Student: The target is inosine-5'-monophosphate dehydrogenase, an enzyme of guanine nucleotide synthesis. Its site combines a helical face with neighbouring loops and strands.

The target sequence: MYGTPHTVSDVMTTTVAAVGRRAPFKELVEMMQDWQVSAVPVIEGEGRVVGVVSEADLLPKEELRDDPSDDYRRLRPPSDLAKGEAITAGDLMSSPAVTVRADATLAEAARTMARARVKRLPVVDETGMLEGVVSRADLLKVFLRGDREIQEEVRREIVTPLFPPPDSAVELRVEDGVVTVLGRVRDTSLVPVAARLVRAVEGVVDVRFDLAAGQRAAHV

The starting binder, a nanobody: EVQVVESGGGLVQPGGSLRLSCAASGFRSSAVLLVVAWYRQAPGNQHERVAIILPGSVTDYPDSVKGRFTISRDNAKNTGYLQMNSLKSEDTAVYYCARPRPGHPFDEDNDVWGQGTQVTVSS

Modelled complex:
Amino acid sequence: MYGTPHTVSDVMTTTVAAVGRRAPFKELVEMMQDWQVSAVPVIEGEGRVVGVVSEADLLPKEELRDDPSDDYRRLRPPSDLAKGEAITAGDLMSSPAVTVRADATLAEAARTMARARVKRLPVVDETGMLEGVVSRADLLKVFLRGDREIQEEVRREIVTPLFPPPDSAVELRVEDGVVTVLGRVRDTSLVPVAARLVRAVEGVVDVRFDLAAGQRAAHV
Amino acid sequence: EVQVVESGGGLVQPGGSLRLSCAASGFRSSAVLLVVAWYRQAPGNQHERVAIILPGSVTDYPDSVKGRFTISRDNAKNTGYLQMNSLKSEDTAVYYCARPRPGHPFDEDNDVWGQGTQVTVSS
């Protein structure tokens, strides 16, 4: 899609599991371990997200402050648990949930994860209904695009439309996400537009132009 | 382990209705599985997906059943349903429920399938 960044919907997982508010602590621990997920959405009704339980929510905050590589193996219910009551997802969850929309850009999702200090976000619709989950790892897979894929997209979506042959003779080179546009163009006034469009392509770190304007000798 | 059990099949006359259920149970009773798909297979044929419901209640149906079949789910019971109305003889098949394994893409090799329930439409 020309000039359109990837969105959360391009990378999210729709095959999600969630829990209700009353899910017991023991089942949450077992679920996170067995399914190798770092967070579980808490839902009500038809799938409205009301919170998220993360690995951090399972740790006794004041009793664990040492080796983070072992935290999930040493989980304990909080020592101040009310007598006779089981801890549930509703007791543990972060609420309100920090979420993202399916049409959000990957950059927006990354910023939201950073601000909330989470590695996964529930993806919700306009009414708060769960549509999927997106993880930091999902975003990284896209940001690690190969230079060849970037080059093909830039050529197809930007360079060929803006600088078409035979009036222009343009060569692309992409190294580690740095796009270099070389050659000759009829009109260099389009370079600022092209630069903005190239920078919007996922995986592009920077763009450089080394172009000369084409000239024809006036002739008799 | 998550397990899936279909029920509600049987013998019905053309024009009749049946409601199939797909209960998920097993290892983690608190888990809510938000994706349900229904497939059918008549003898000698490949599986045909006849309904799917995704998170956000997005549904999809092939033309052969659209308007007659309705998929739904009840998250509190962790159960999917297929309401089949205006049944025709060509709807005769074994119907299977499939649900994704949590944390895995939905795909036939990794999905959890039930044993199937027979639906027979004949006079």

Tutor: Numbering runs sequentially along each chain, with no antibody scheme. All the structures and binding effects we discuss are computed, and none is measured.

Student: Round one is V32I, in CDR1. Binder Val32 rests against target Ala18 and Ile43, with a backbone hydrogen bond to Ala18. In the model, does the mutation tighten or loosen the complex?

Tutor: It tightens the modelled complex, and this variant becomes the working design. Ile32 keeps those contacts and reaches target Val19, so its extra carbon probably fills spare hydrophobic space.

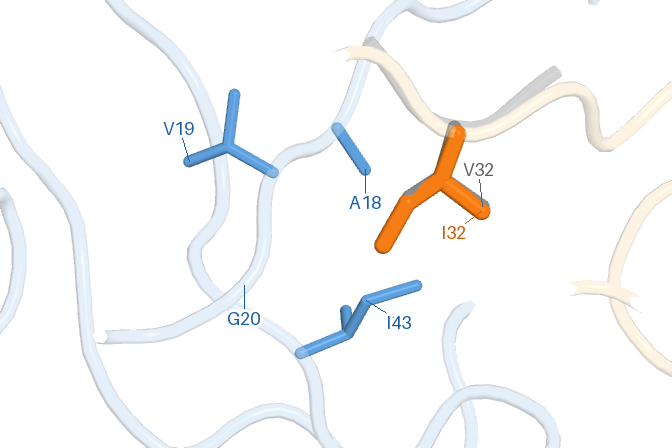
V32I beside target Ala18, Val19, Gly20 and Ile43, with the old side chain gray, the new one orange and the target blue. These views use one predicted model apiece and draw its polar contacts as dashes; the description keeps to bonds found in a majority of the models.

Student: In CDR2, binder Gly56 hydrogen-bonds backbone to backbone with target Leu130. If G56L were made, would it lose grip?

Tutor: Yes, its predicted grip loosens sharply, so glycine stays. No reliable pose emerges, but such a close backbone approach may leave no room for a side chain.

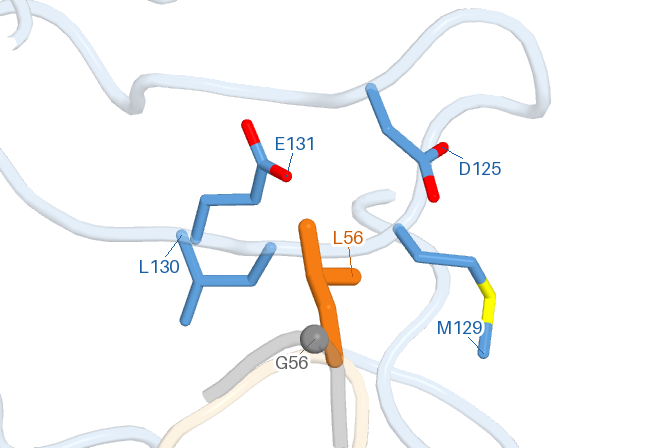
G56L overlaid on the earlier pose, near target Asp125, Met129, Leu130 and Glu131.

Student: Binder Leu54, also in CDR2, only grazes target Thr14. Does L54H strengthen binding?

Tutor: Yes, predicted binding is much stronger, and His54 joins the working design. It too only grazes Thr14, while elsewhere binder Leu33 and Pro100 replace Ala31 against target Trp35. A polar residue may suit this edge, but the local contacts don't explain so large a gain.

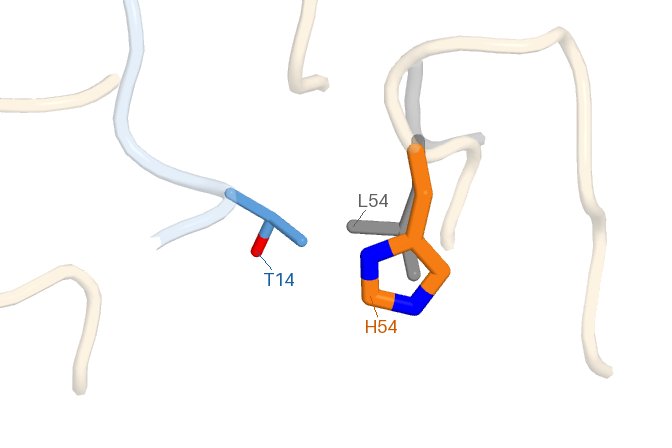
L54H beside target Thr14.

Student: Binder Ile32 sits against target Ala18, Val19 and Ile43. What's the likely effect of I32F?

Tutor: Likely a large loss in binding, so isoleucine stays. Phe32 keeps those contacts and adds target Gly20, so contacts alone don't explain it. The rigid ring may fit only with strain.

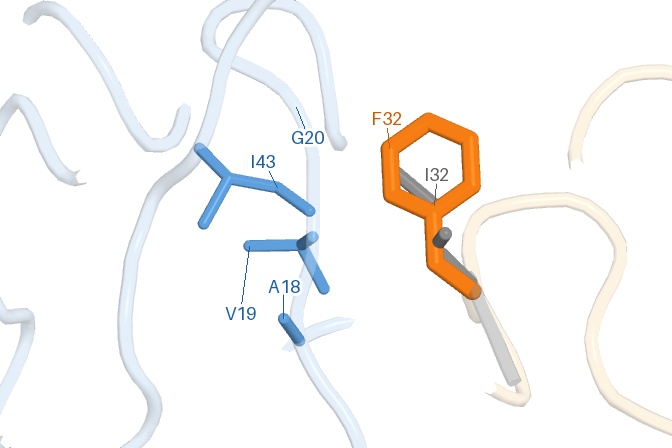
I32F among target Ala18, Val19, Gly20 and Ile43.

Student: Binder Ala31 touches target Met31, and Pro102, in CDR3, touches target Asp34 and Trp35. Does A31I+P102V tighten or loosen the complex?

Tutor: It loosens the modelled complex greatly, and we keep neither. Ile31 adds target Trp35 and Val102 trades Asp34 for target Ala17, but binder Phe27, Arg28 and Ser29 each lose a contact. Either mutation could be unseating CDR1.

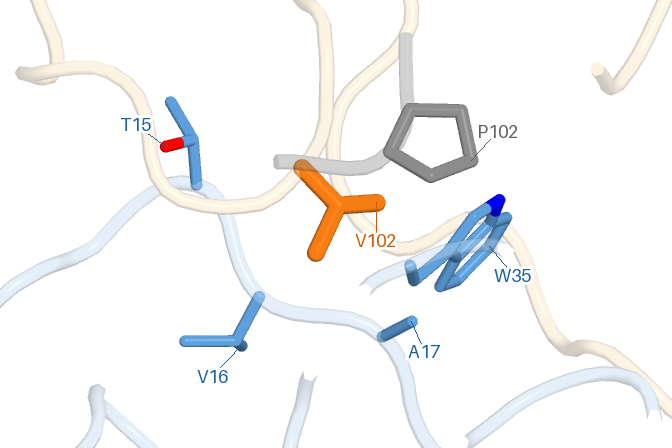
P102V near target Thr15, Val16, Ala17 and Trp35, with the old binder overlaid on the new pose.

Student: Binder Ser30 nestles against target Ala23 and Glu27, hydrogen-bonding to the glutamate through both backbone and side chain. Would S30G lose grip?

Tutor: Yes, its computed grip is far looser, so serine stays. Only the backbone bond survives. Losing the hydroxyl probably removes an anchor, and glycine may also make the loop floppier.

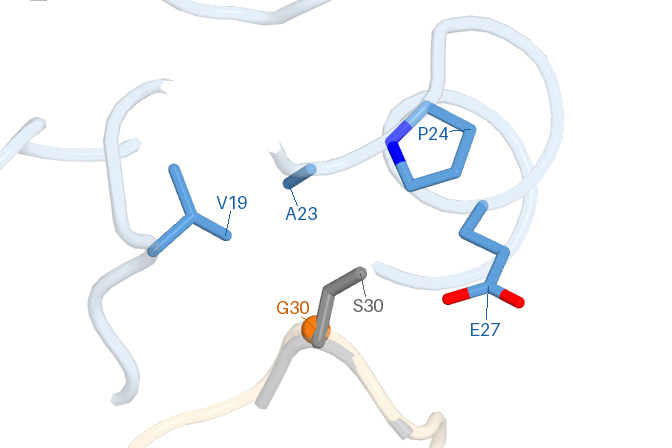
S30G beside target Val19, Ala23, Pro24 and Glu27.

Student: In CDR1, Arg28 lies against target Met31 and forms salt bridges with target Glu30 and Asp34, while binder Val35 skims target Thr14. Does R28L+V35L strengthen binding?

Tutor: No, predicted binding weakens, and the pair is dropped. Leu35 settles against Thr14 and Leu28 still touches Glu30 and Met31, but the salt bridges vanish, which probably outweighs the added packing.

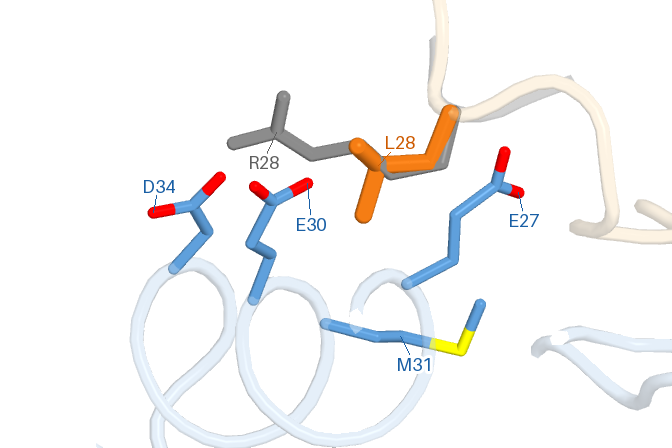
R28L beside target Glu27, Glu30, Met31 and Asp34.

Student: Binder Leu34, in CDR1, leans on target Ile43 and Leu130. What's the likely effect of L34M?

Tutor: Likely no real change, so leucine stays. Met34 brushes those residues along with target Val16, Glu46 and Gly47. Broader, lighter contact may be an even trade.

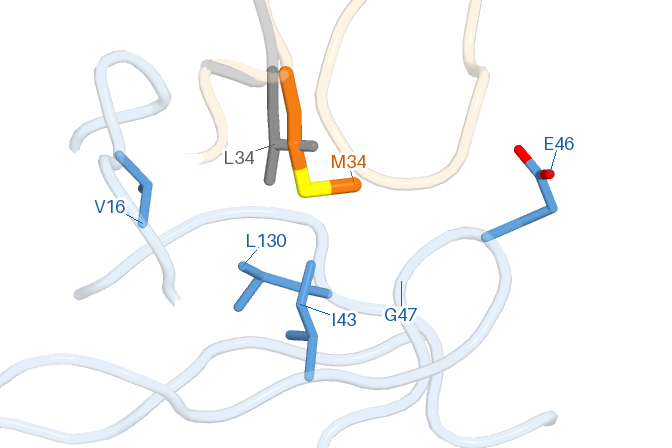
L34M among target Val16, Ile43, Glu46, Gly47 and Leu130.

Student: Binder Arg28 has its salt bridges, while His104, in CDR3, hardly reaches target Thr15. Does R28P+H104K tighten or loosen the complex?

Tutor: It loosens the modelled complex, so neither is kept. Pro28 touches target Glu27, Met31 and Trp35, and Lys104 gains a backbone hydrogen bond with Thr15. These apparently cannot replace the lost charge pairing.

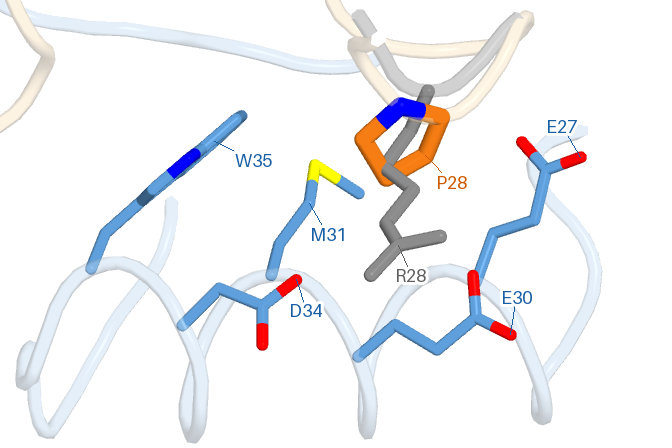
R28P beside target Glu27, Glu30, Met31, Asp34 and Trp35.

Student: Binder Ser29 hydrogen-bonds to target Glu27, and binder Leu34 contacts target Ile43 and Leu130. Would S29W+L34I lose grip?

Tutor: Yes, its predicted grip loosens severely, and the working design stands. The model cannot place this variant reliably. Bulky tryptophan in a small polar spot is a plausible cause, though isoleucine may contribute.

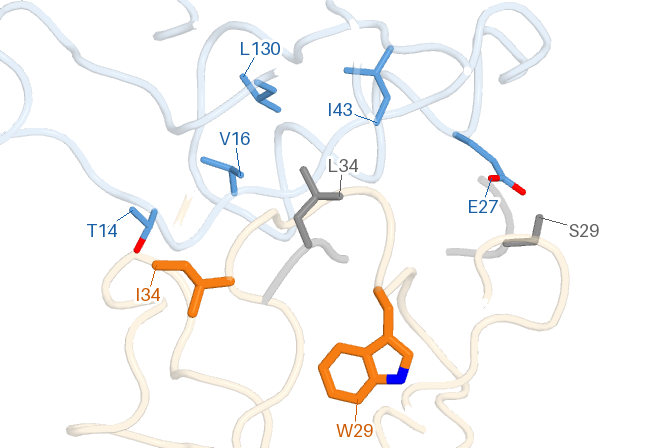
S29W+L34I overlaid on the earlier pose, near target Thr14, Val16, Glu27, Ile43 and Leu130.

Student: Binder Ile32 meets target Ala18, Val19 and Ile43, while Gly103, in CDR3, skims target Asp34, Trp35 and Gln36. Does I32Y+G103E strengthen binding?

Tutor: No, computed binding is far weaker, and both are dropped. Without a trustworthy pose, we can only infer that the ring crowds the hydrophobic patch, or that the new glutamate repels Asp34.

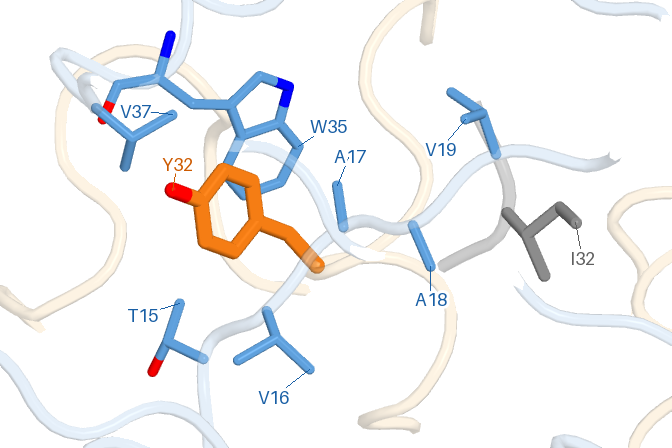
I32Y overlaid on the earlier pose, near target residues including Ala17, Ala18, Val19 and Trp35.

Student: Binder Arg28 bridges target Glu30 and Asp34 and, like binder Ala31, touches target Met31. What's the likely effect of R28K+A31S?

Tutor: Likely a loss in binding, so neither stays. Lys28 touches Glu30 but forms a salt bridge only with Asp34, and neither new residue sits firmly on Met31. Arginine's broad charged tip may span the acids better, although this round doesn't isolate it.

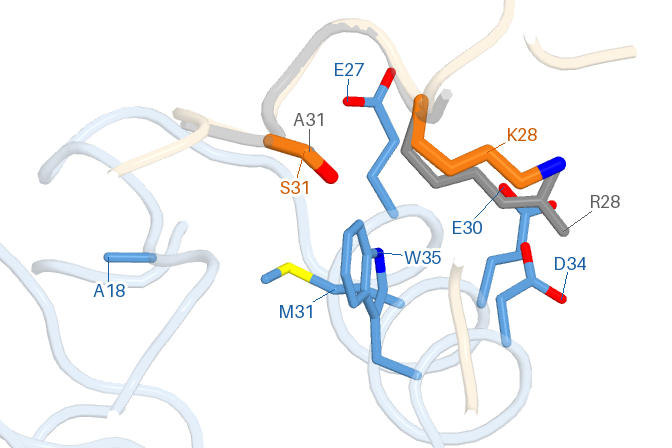
R28K+A31S beside target Ala18, Glu27, Glu30, Met31, Asp34 and Trp35.

Student: Binder Phe27, in CDR1, rests on target Trp35, and binder His54 grazes target Thr14. Does F27Y+H54Q tighten or loosen the complex?

Tutor: It tightens the modelled complex, and both enter the working design. Tyr27 stays on Trp35, Gln54 hydrogen-bonds to Thr14, and binder Leu33 picks up target Ala17. The new bond plausibly helps, but the credit belongs to the pair.

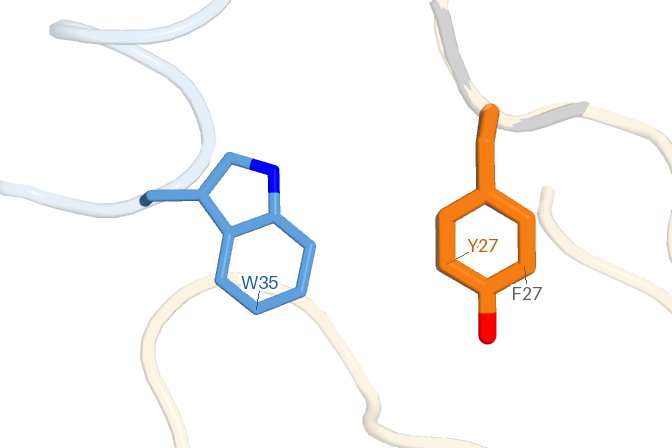
F27Y beside target Trp35.

Student: In this working design, Ile32 still contacts target Ala18, Val19 and Ile43. Would I32F lose grip here?

Tutor: Yes, its predicted grip again loosens greatly, so isoleucine stays. This time the pose shifts, Phe32 finds no stable partner, and binder Tyr27 and Arg28 lose packing. The ring seems too bulky.

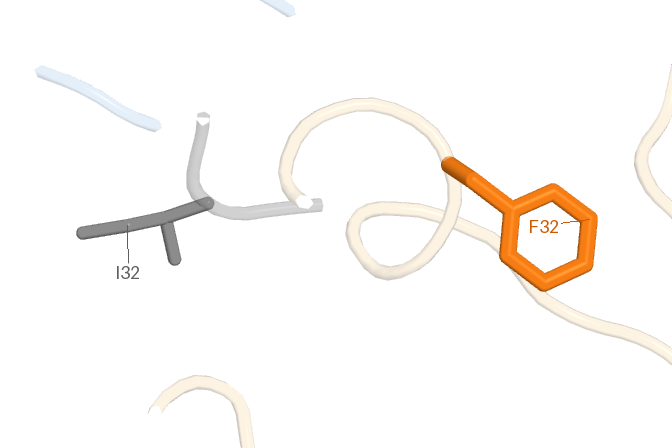
I32F, with the old binder overlaid on the new pose.

Student: Binder Ser29 hydrogen-bonds to target Glu27, and Pro100, in CDR3, touches target Thr15 and Trp35. Does S29H+P100L strengthen binding?

Tutor: No, predicted binding is much weaker, and we keep neither. His29 scarcely reaches Glu27, Leu100 retains only Thr15, and binder Leu33 leaves target Ala17. The lost hydrogen bond and the lost packing may both matter.

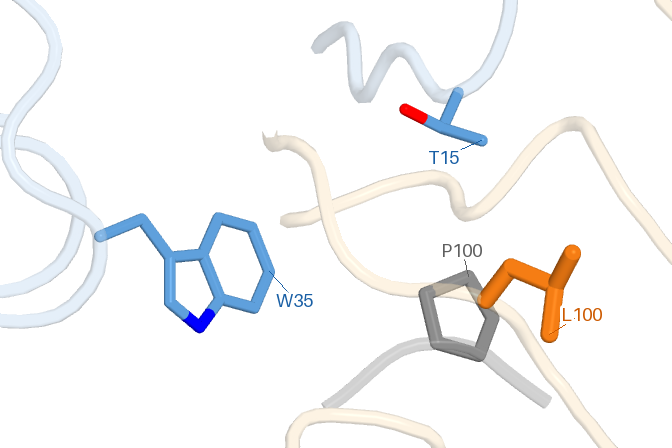
P100L beside target Thr15 and Trp35.

Student: Binder Arg28 still lies on target Met31 and pairs with target Glu30 and Asp34. What's the likely effect of R28Y?

Tutor: Likely a large loss in binding, so arginine stays. Tyr28 touches target Glu27, Glu30, Met31 and Trp35 and hydrogen-bonds to Asp34. Yet the salt bridges go, and binder Leu33 and Pro100 lose Trp35. Charge probably matters more here than contact area.

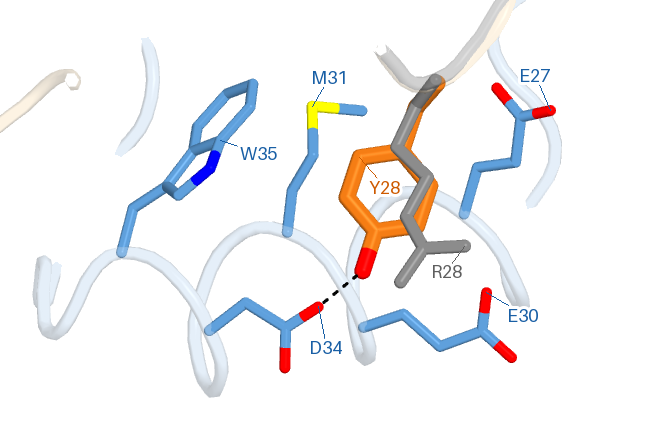
R28Y beside target Glu27, Glu30, Met31, Asp34 and Trp35.

Student: Which design comes out best overall?

Tutor: The one carrying F27Y+V32I+L54Q relative to the start. It is predicted to bind far better, and its interface is modelled with confidence.

Its sequence: EVQVVESGGGLVQPGGSLRLSCAASGYRSSAILLVVAWYRQAPGNQHERVAIIQPGSVTDYPDSVKGRFTISRDNAKNTGYLQMNSLKSEDTAVYYCARPRPGHPFDEDNDVWGQGTQVTVSS

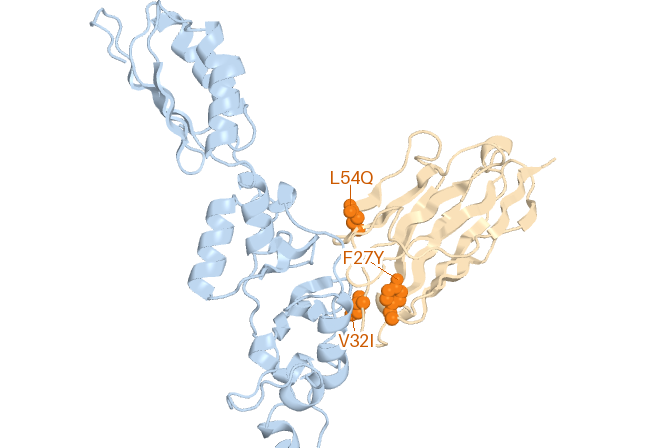
The whole final complex, with the target pale blue, the binder pale orange and side chains that differ from the start as orange spheres.

Student: So what does this target want from a binder?

Tutor: The predictions favor an interface carried mainly by CDR1. Against the acidic helix, they favor binder Arg28 for target Glu30 and Asp34, and small hydrogen-bonding serines at 29 and 30 for target Glu27. Binder position 32 does best with isoleucine, sized for target Ala18, Val19 and Ile43.

In CDR2, they favor glycine at 56 and a polar residue at 54, facing target Thr14. The best design also surrounds target Trp35 with binder Tyr27, Leu33, Pro100 and Pro102, though their separate contributions are untested. Binder position 34 tolerates leucine or methionine.

They argue against rings at binder position 32, bulk at 56, replacing Arg28 or removing the Ser30 hydroxyl. Extra contact seems a poor trade when it costs a salt bridge or crowds a snug fit.